The starting design is a 125-residue nanobody, modelled against a heavy-metal-associated domain-containing protein from Lacibacter. Both chains are numbered sequentially, without an antibody numbering scheme.

Target sequence: MIELFKTNVDDVSAKEYLIRLLEQFFPDCRITIDMHDCDKVLRLEGLNVQPETVKQLVREKGFHCNELH

Starting nanobody: QVQLVESGGGVVQTGDSLMLSCTVSGHTSDIIAMGWFRQTPRKQREFVAAIGSLGNPKIYGNSVKGRFTVSRDNAKNMVYLRMNSLKPEDTAVYFCAVVDEPRGPVRDPSSYDYWGQGTQVTVSS

Modelled complex:
Amino acid sequence: MIELFKTNVDDVSAKEYLIRLLEQFFPDCRITIDMHDCDKVLRLEGLNVQPETVKQLVREKGFHCNELH
Amino acid sequence: QVQLVESGGGVVQTGDSLMLSCTVSGHTSDIIAMGWFRQTPRKQREFVAAIGSLGNPKIYGNSVKGRFTVSRDNAKNMVYLRMNSLKPEDTAVYFCAVVDEPRGPVRDPSSYDYWGQGTQVTVSS
Repeated sequence: MIELFKTNVDDVSAKEYLIRLLEQFFPDCRITIDMHDCDKVLRLEGLNVQPETVKQLVREKGFHCNELH
Repeated sequence: QVQLVESGGGVVQTGDSLMLSCTVSGHTSDIIAMGWFRQTPRKQREFVAAIGSLGNPKIYGNSVKGRFTVSRDNAKNMVYLRMNSLKPEDTAVYFCAVVDEPRGPVRDPSSYDYWGQGTQVTVSS
């Protein structure tokens, strides 16, 4: 299963931190943020992805995060 | 620079409930997650539960899911483990632990930076 989120992640340090944070809770997921995309899309691919948990973790760190699709 | 003190352990009967508390003090502003682990002699530490610093997500080990509940009170810097329907197999020393840097999965004890001294829970048949 793939979950996609629109974000406003705006630098490489934030991207790297958020990926490490999300991997802590979703260690079996492949997690990427496309910084070149206008929507700064966060992608999680795996089983047991919980979209509400992802949004809460990202929003807690001060970034926008909304589901795509 | 974080101190952790567990309390609430004791001797109970099969089927009883018990609540453990963990008081977290010191430099708490960077805490990402808090976890509960348990250990019996001659075995590796077993993951019990974890909770994110704002109360989500809540993650449980397979052997306790549906019976145990982790929660926290941010105003008091306390983490709780409510243990229901206790079994003799739940007998262990229970530890709380804290992550202040994302080192690895919350189920892995090597991900945690600070540990309490542990509290004994004994469940009689």

The nanobody sits on a mostly helical surface, using all three of its binding loops, the CDRs. In CDR1, Ala33 rests on the target's Phe25. In CDR2, Ser53 hydrogen-bonds to the target's Glu60, Leu54 leans on that same glutamate, and Pro57 lies against the target's Phe25 and Thr53.

In CDR3, Pro102 meets the target's Tyr17 and Arg20, and Pro105 its Pro27. Gly104 and Val106 both hydrogen-bond through their backbones to the target's Gln24, and Val106 also nestles against that residue and Phe25.

Every structure and every change in binding described here comes from computation, and none has been checked by measurement.

## Variant 1: four mutations in CDR2

Serine 53 goes to aspartate, leucine 54 to serine, proline 57 to valine and isoleucine 59 to valine. The first two originally contact the target's Glu60, Pro57 touches its Phe25 and Thr53, and Ile59 grazes Phe25.

The modelled interaction gets weaker, and no reliable pose emerges. An aspartate beside Glu60 could be repelled, and losing proline could loosen the loop, but the four effects cannot be separated.

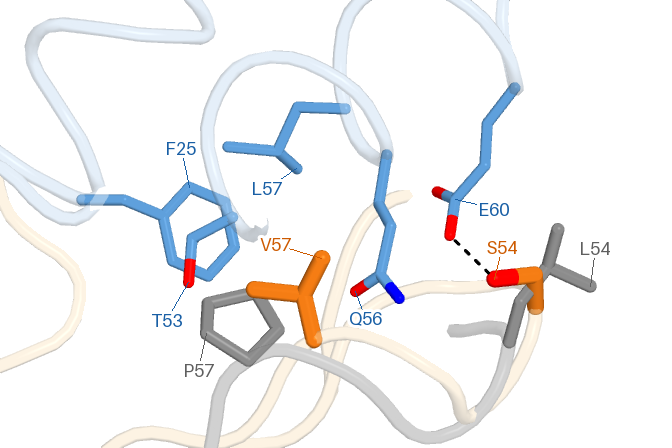
Proline 57 to valine and leucine 54 to serine, with old side chains in gray, new ones in orange, and the target's Phe25, Thr53, Gln56, Leu57 and Glu60 in blue. Dashes in these pictures mark polar contacts in a single prediction; only those that persist from model to model count as bonds in the text.

## Variant 2: position 33

Alanine 33, whose methyl group touches the target's Phe25, becomes methionine. The result is a predicted gain, making this the running best.

Met33 reaches both Gln24 and Phe25 on the target, and the nanobody shifts. Leu54 trades the target's Glu60 for its Leu57, Asn56 picks up its Gln50, and Ile59 finds its Pro27. Pro57 loses the target's Thr53, and Pro105 leaves Pro27. The longer, flexible side chain may help by covering more surface, though the rearrangement could matter as much.

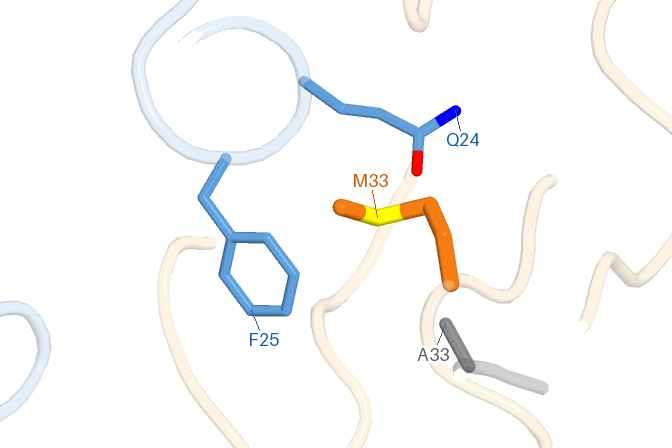
Alanine 33 to methionine, beside the target's Gln24 and Phe25.

## Variant 3: position 32

Isoleucine 32, which lies against the target's Leu21, changes to aspartate. A large predicted loss follows, and the nanobody's placement becomes uncertain. In this pose, the mutation probably swaps a hydrophobic contact for a charge that is costly to bury.

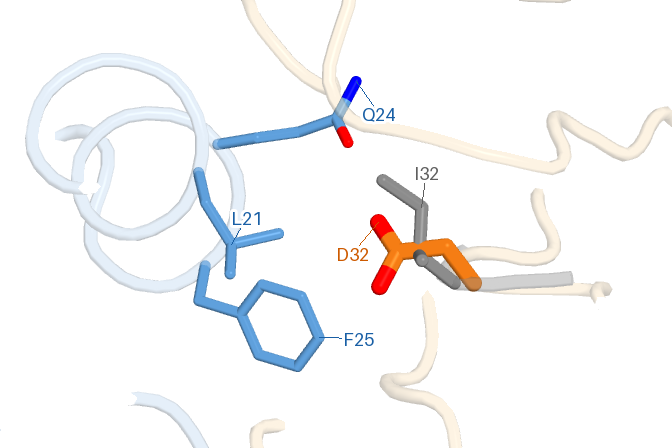
Isoleucine 32 to aspartate, laid onto the earlier pose, with the target's Leu21, Gln24 and Phe25.

## Variant 4: position 54

In the running best, Leu54 rests on the target's Gln56 and Leu57. Mutating leucine 54 to arginine makes the modelled interaction much weaker, with no dependable pose. A long, charged side chain may be a poor substitute while this position faces a leucine.

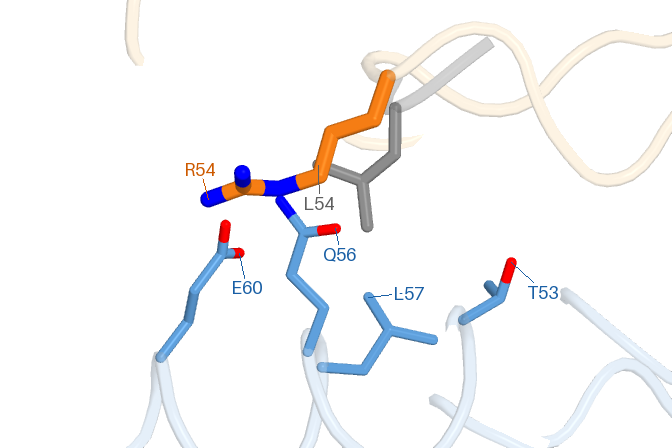
Leucine 54 to arginine, laid onto the earlier pose, with the target's Thr53, Gln56, Leu57 and Glu60.

## Variant 5: position 29

Serine 29, a CDR1 residue with no consistent target contact, becomes phenylalanine. This brings a predicted loss and leaves the pose unresolved. The contacts offer no explanation, although a bulky ring might alter the loop's shape.

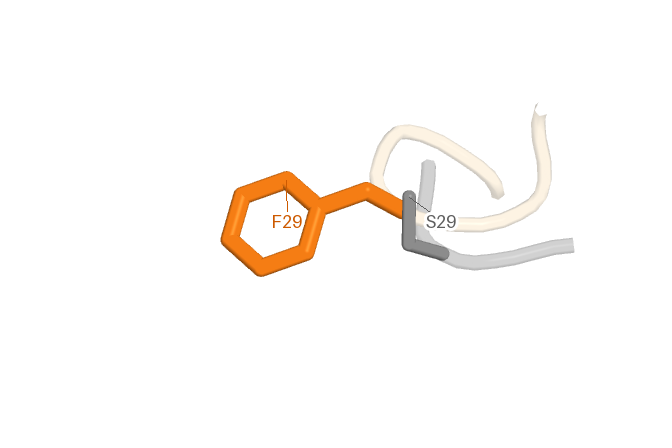
Serine 29 to phenylalanine, with no target residue close enough to draw.

## Variant 6: position 56

Asparagine 56 to leucine alters the residue lying against the target's Gln50. The modelled interaction weakens sharply, and the complex has no well-defined arrangement. Leucine is similar in size but lacks the polar amide, which may suit a glutamine neighbour or help the CDR2 turn hold its shape.

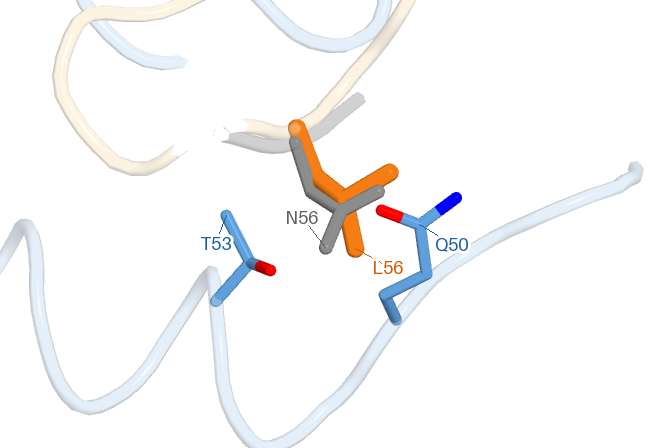
Asparagine 56 to leucine, near the target's Gln50 and Thr53.

## Variant 7: position 107

The nanobody's Arg107 forms a salt bridge with the target's Asp28. Changing arginine 107 to glutamate gives a predicted loss, without a trustworthy pose. The likely cause is that an attractive pair becomes two negative charges.

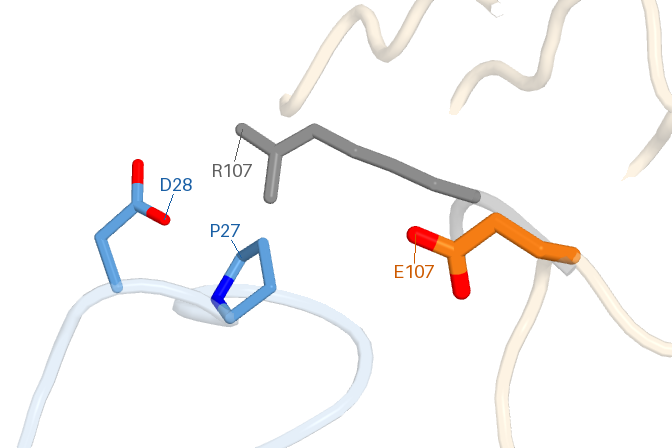
Arginine 107 to glutamate, near the target's Pro27 and Asp28.

## Variant 8: position 52

Glycine 52, which just brushes the target's Phe25, becomes tyrosine. The predicted loss is large, and no clear binding position is found. Glycine has no side chain, so its closeness to the target may mean there is little room for a ring.

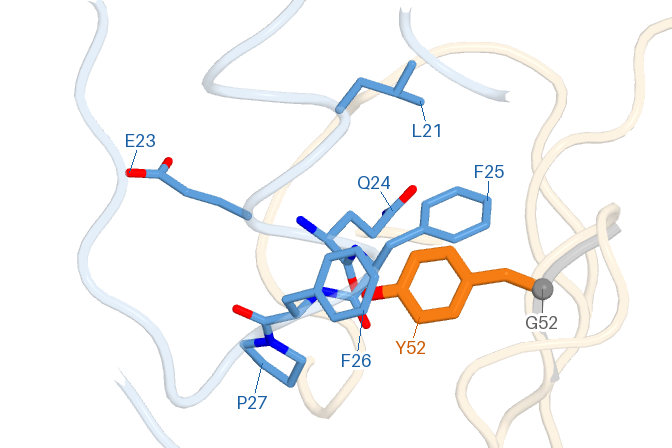
Glycine 52 to tyrosine, laid onto the earlier pose, with the target's Leu21 and Glu23 through Pro27.

## Variant 9: four mutations across the loops

This variant combines isoleucine 32 to aspartate, methionine 33 to alanine, leucine 54 to arginine and valine 99 to threonine. Beforehand, Ile32 touches the target's Leu21, Met33 its Gln24 and Phe25, and Leu54 its Gln56 and Leu57, while Val99 skims Gln24.

The modelled interaction gets stronger, and all four mutations enter the running best.

The pose moves again. Asp32 hydrogen-bonds to the target's Gln24, which Ala33 and Thr99 touch only lightly. Arg54 lies against the target's Glu60, a compatible charge, though no salt bridge is evident. Pro57 gains the target's Thr53 and Leu57, and Ile59 moves from its Pro27 to Phe25. Asn56 leaves the target's Gln50, and Gly104 loses its hydrogen bond to Gln24.

Asp32 and Arg54 each brought a large predicted loss alone, with Met33 present. Restoring alanine may permit a pose in which both find polar partners, but no single mutation can take the credit.

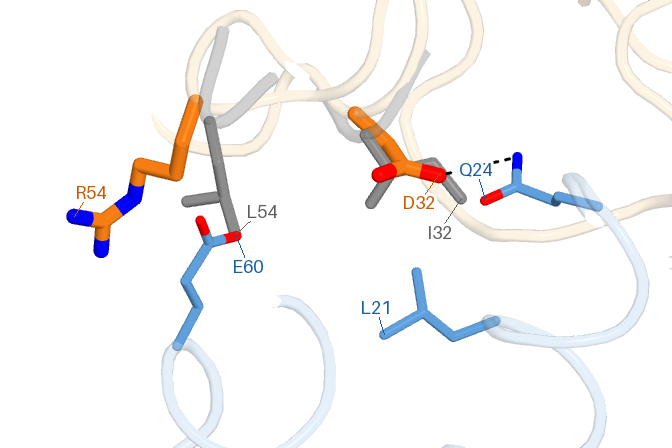
Leucine 54 to arginine and isoleucine 32 to aspartate, with the old binder laid onto the new pose, near the target's Leu21, Gln24 and Glu60.

## Variant 10: position 52 again

Gly52 still makes glancing contact with the target's Phe25, and this time the mutation is glycine 52 to phenylalanine. The modelled interaction is far weaker, and the pose is in doubt. Two aromatic residues have now fared alike in two backgrounds, suggesting that the trouble is bulk rather than tyrosine's hydroxyl.

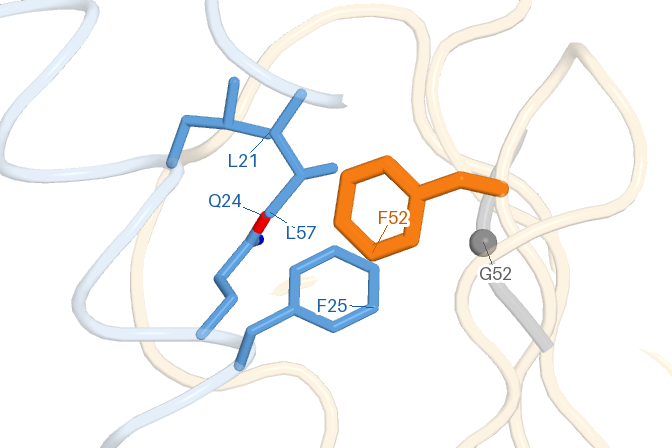
Glycine 52 to phenylalanine, with the target's Leu21, Gln24, Phe25 and Leu57.

## Variant 11: position 106

Valine 106 becomes tyrosine. The valine sits against the target's Gln24 and Phe25 and shares a backbone-to-backbone hydrogen bond with Gln24. A large predicted loss results, with no convincing pose. That bond requires the chains to lie close together, and a big ring could push them apart.

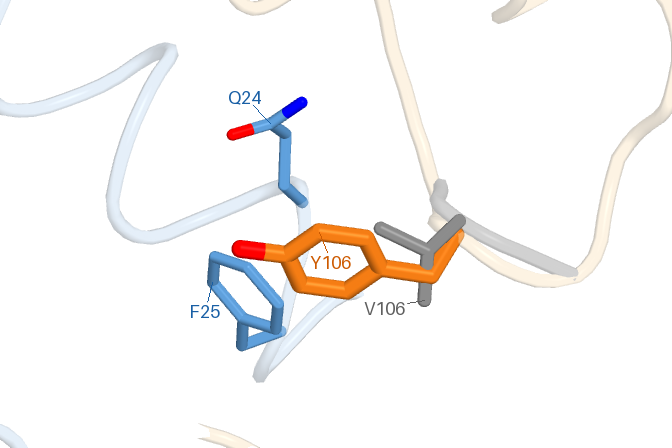
Valine 106 to tyrosine, laid onto the earlier pose, beside the target's Gln24 and Phe25.

## Variant 12: position 32 again

Aspartate 32, hydrogen-bonded to the target's Gln24, changes to valine. The modelled interaction weakens.

Val32 only grazes the target's Tyr17, Leu21, Gln24, Phe25 and Lys61. Gly104 recovers its backbone bond to Gln24, while Ile59 loses Phe25. In this background, one well-placed polar contact appears to be worth more than several loose ones.

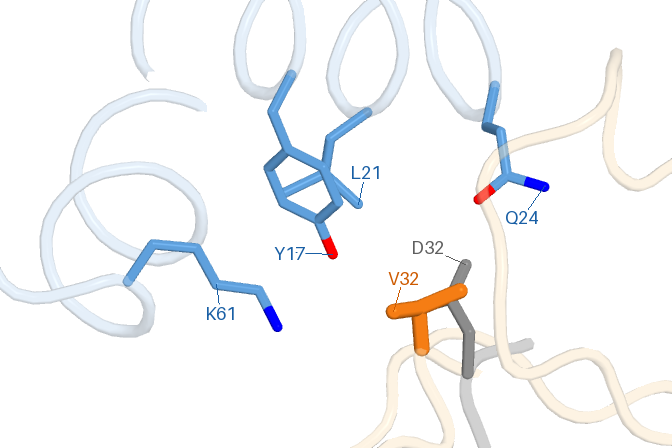
Aspartate 32 to valine, among the target's Tyr17, Leu21, Gln24 and Lys61.

## Variant 13: position 57

Proline 57 to isoleucine replaces a ring that fits against the target's Phe25, Thr53 and Leu57. The outcome is a steep predicted loss and an unsettled pose. Isoleucine is hydrophobic too, so proline's compact shape or backbone rigidity probably matters. That would also fit variant 1, which included valine here.

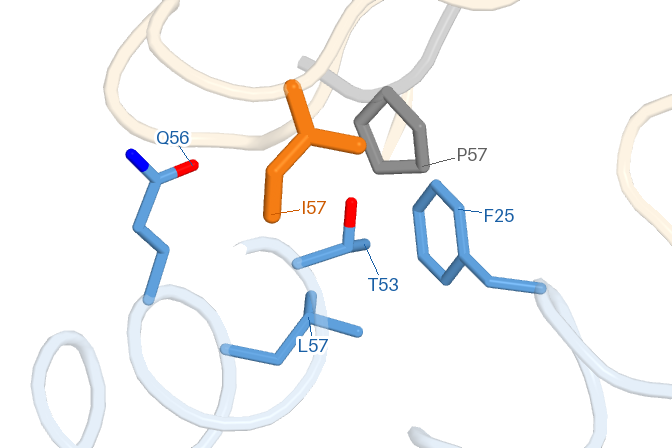
Proline 57 to isoleucine, with the target's Phe25, Thr53, Gln56 and Leu57.

## Variant 14: four mutations in CDR2 and CDR3

Serine 53 goes to threonine, isoleucine 59 to valine, threonine 99 to isoleucine and arginine 103 to isoleucine. Ile59 rests on the target's Phe25. The others make marginal contacts, Ser53 with the target's Glu60 and Lys61, and Thr99 and Arg103 with its Gln24.

The modelled interaction becomes much weaker, and the nanobody cannot be placed reliably. Shortening Ile59 may cost packing, and two new isoleucines near Gln24 may be unsuitable, but none is tested alone.

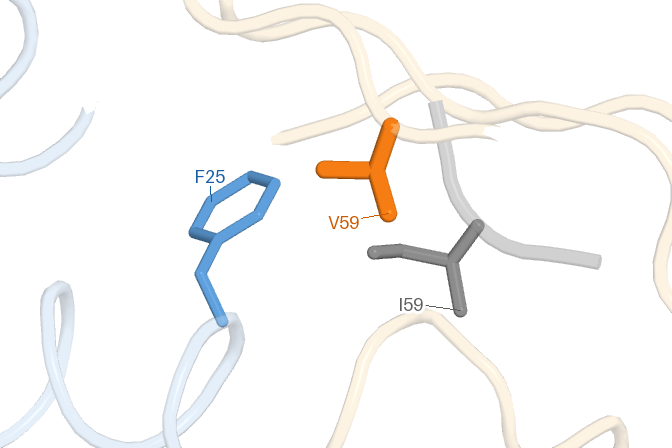
Isoleucine 59 to valine, beside the target's Phe25.

## Variant 15: position 34

Methionine 34, a CDR1 residue without a lasting target contact, becomes alanine. There is a large predicted gain, and this variant becomes the running best.

Ala34 makes no consistent contact either, so the contacts do not explain the result. This position usually points into a nanobody's core, and a smaller side chain might let CDR1 settle differently.

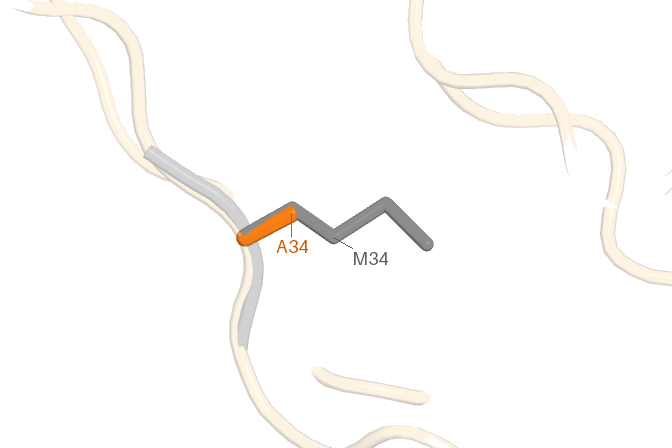
Methionine 34 to alanine, with no target residue near enough to show.

## Variant 16: position 106 again

Valine 106, still backbone-bonded to the target's Gln24 and nestled against it and Phe25, changes to methionine. The modelled interaction gets far weaker, with no credible pose. As neither a rigid ring nor a flexible chain serves here, the site seems to favor valine's short, branched shape.

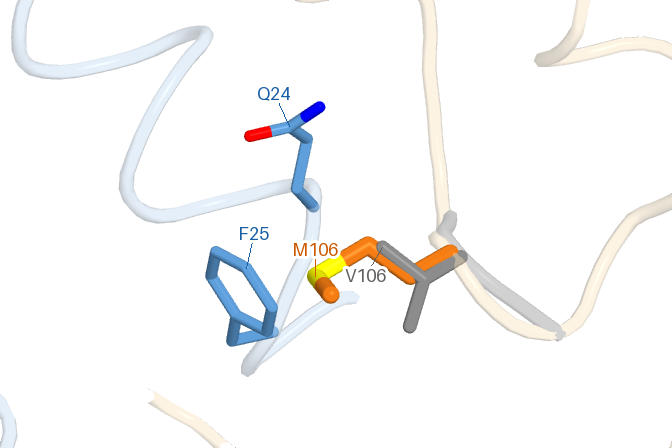
Valine 106 to methionine, laid onto the earlier pose, beside the target's Gln24 and Phe25.

## The final design

The best design overall is variant 15: QVQLVESGGGVVQTGDSLMLSCTVSGHTSDIDAAGWFRQTPRKQREFVAAIGSRGNPKIYGNSVKGRFTVSRDNAKNMVYLRMNSLKPEDTAVYFCAVTDEPRGPVRDPSSYDYWGQGTQVTVSS

It differs from the start at Asp32, Ala34, Arg54 and Thr99. Its modelled interaction is much stronger than the starting design's, and its interface is predicted with confidence.

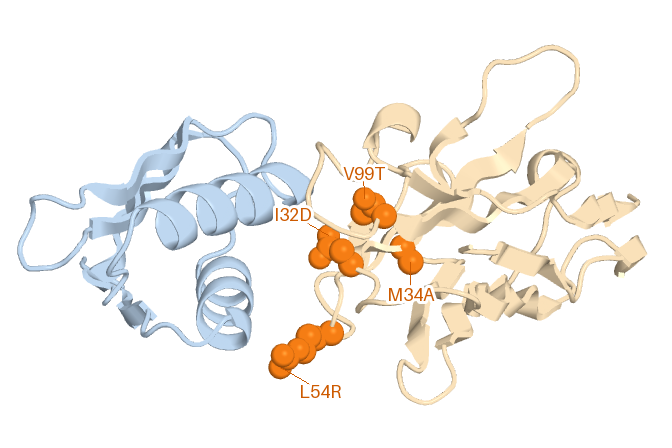
The final complex, with the target in pale blue, the nanobody in pale orange and side chains that differ from the start as orange spheres.

## What this target wants

The predictions favor a close fit around the target's Gln24 and Phe25. Gln24 takes hydrogen bonds from the nanobody's Asp32 and the backbone of Val106, while Phe25 gathers the hydrophobic Pro57, Ile59 and Val106. Pro57 also covers the target's Thr53 and Leu57.

Around that centre, the nanobody's Pro102 lies on the target's Tyr17, Arg20, Leu21 and Gln24, and Pro105 on its Pro27, though neither proline is varied. The nanobody's polar Asn56 meets the target's Gln56, and its positive Arg54 meets Glu60.

On the nanobody, the predictions favor keeping glycine at 52, asparagine at 56, proline at 57 and valine at 106, with alanine at 34 despite its lack of contacts. They disfavor aromatic rings at 29 and 52, larger side chains at 106, and a negative charge at 107 facing the target's Asp28. Asp32 and Arg54 are favored as part of a set with Ala33 and Thr99, and should not be assumed to help when introduced singly.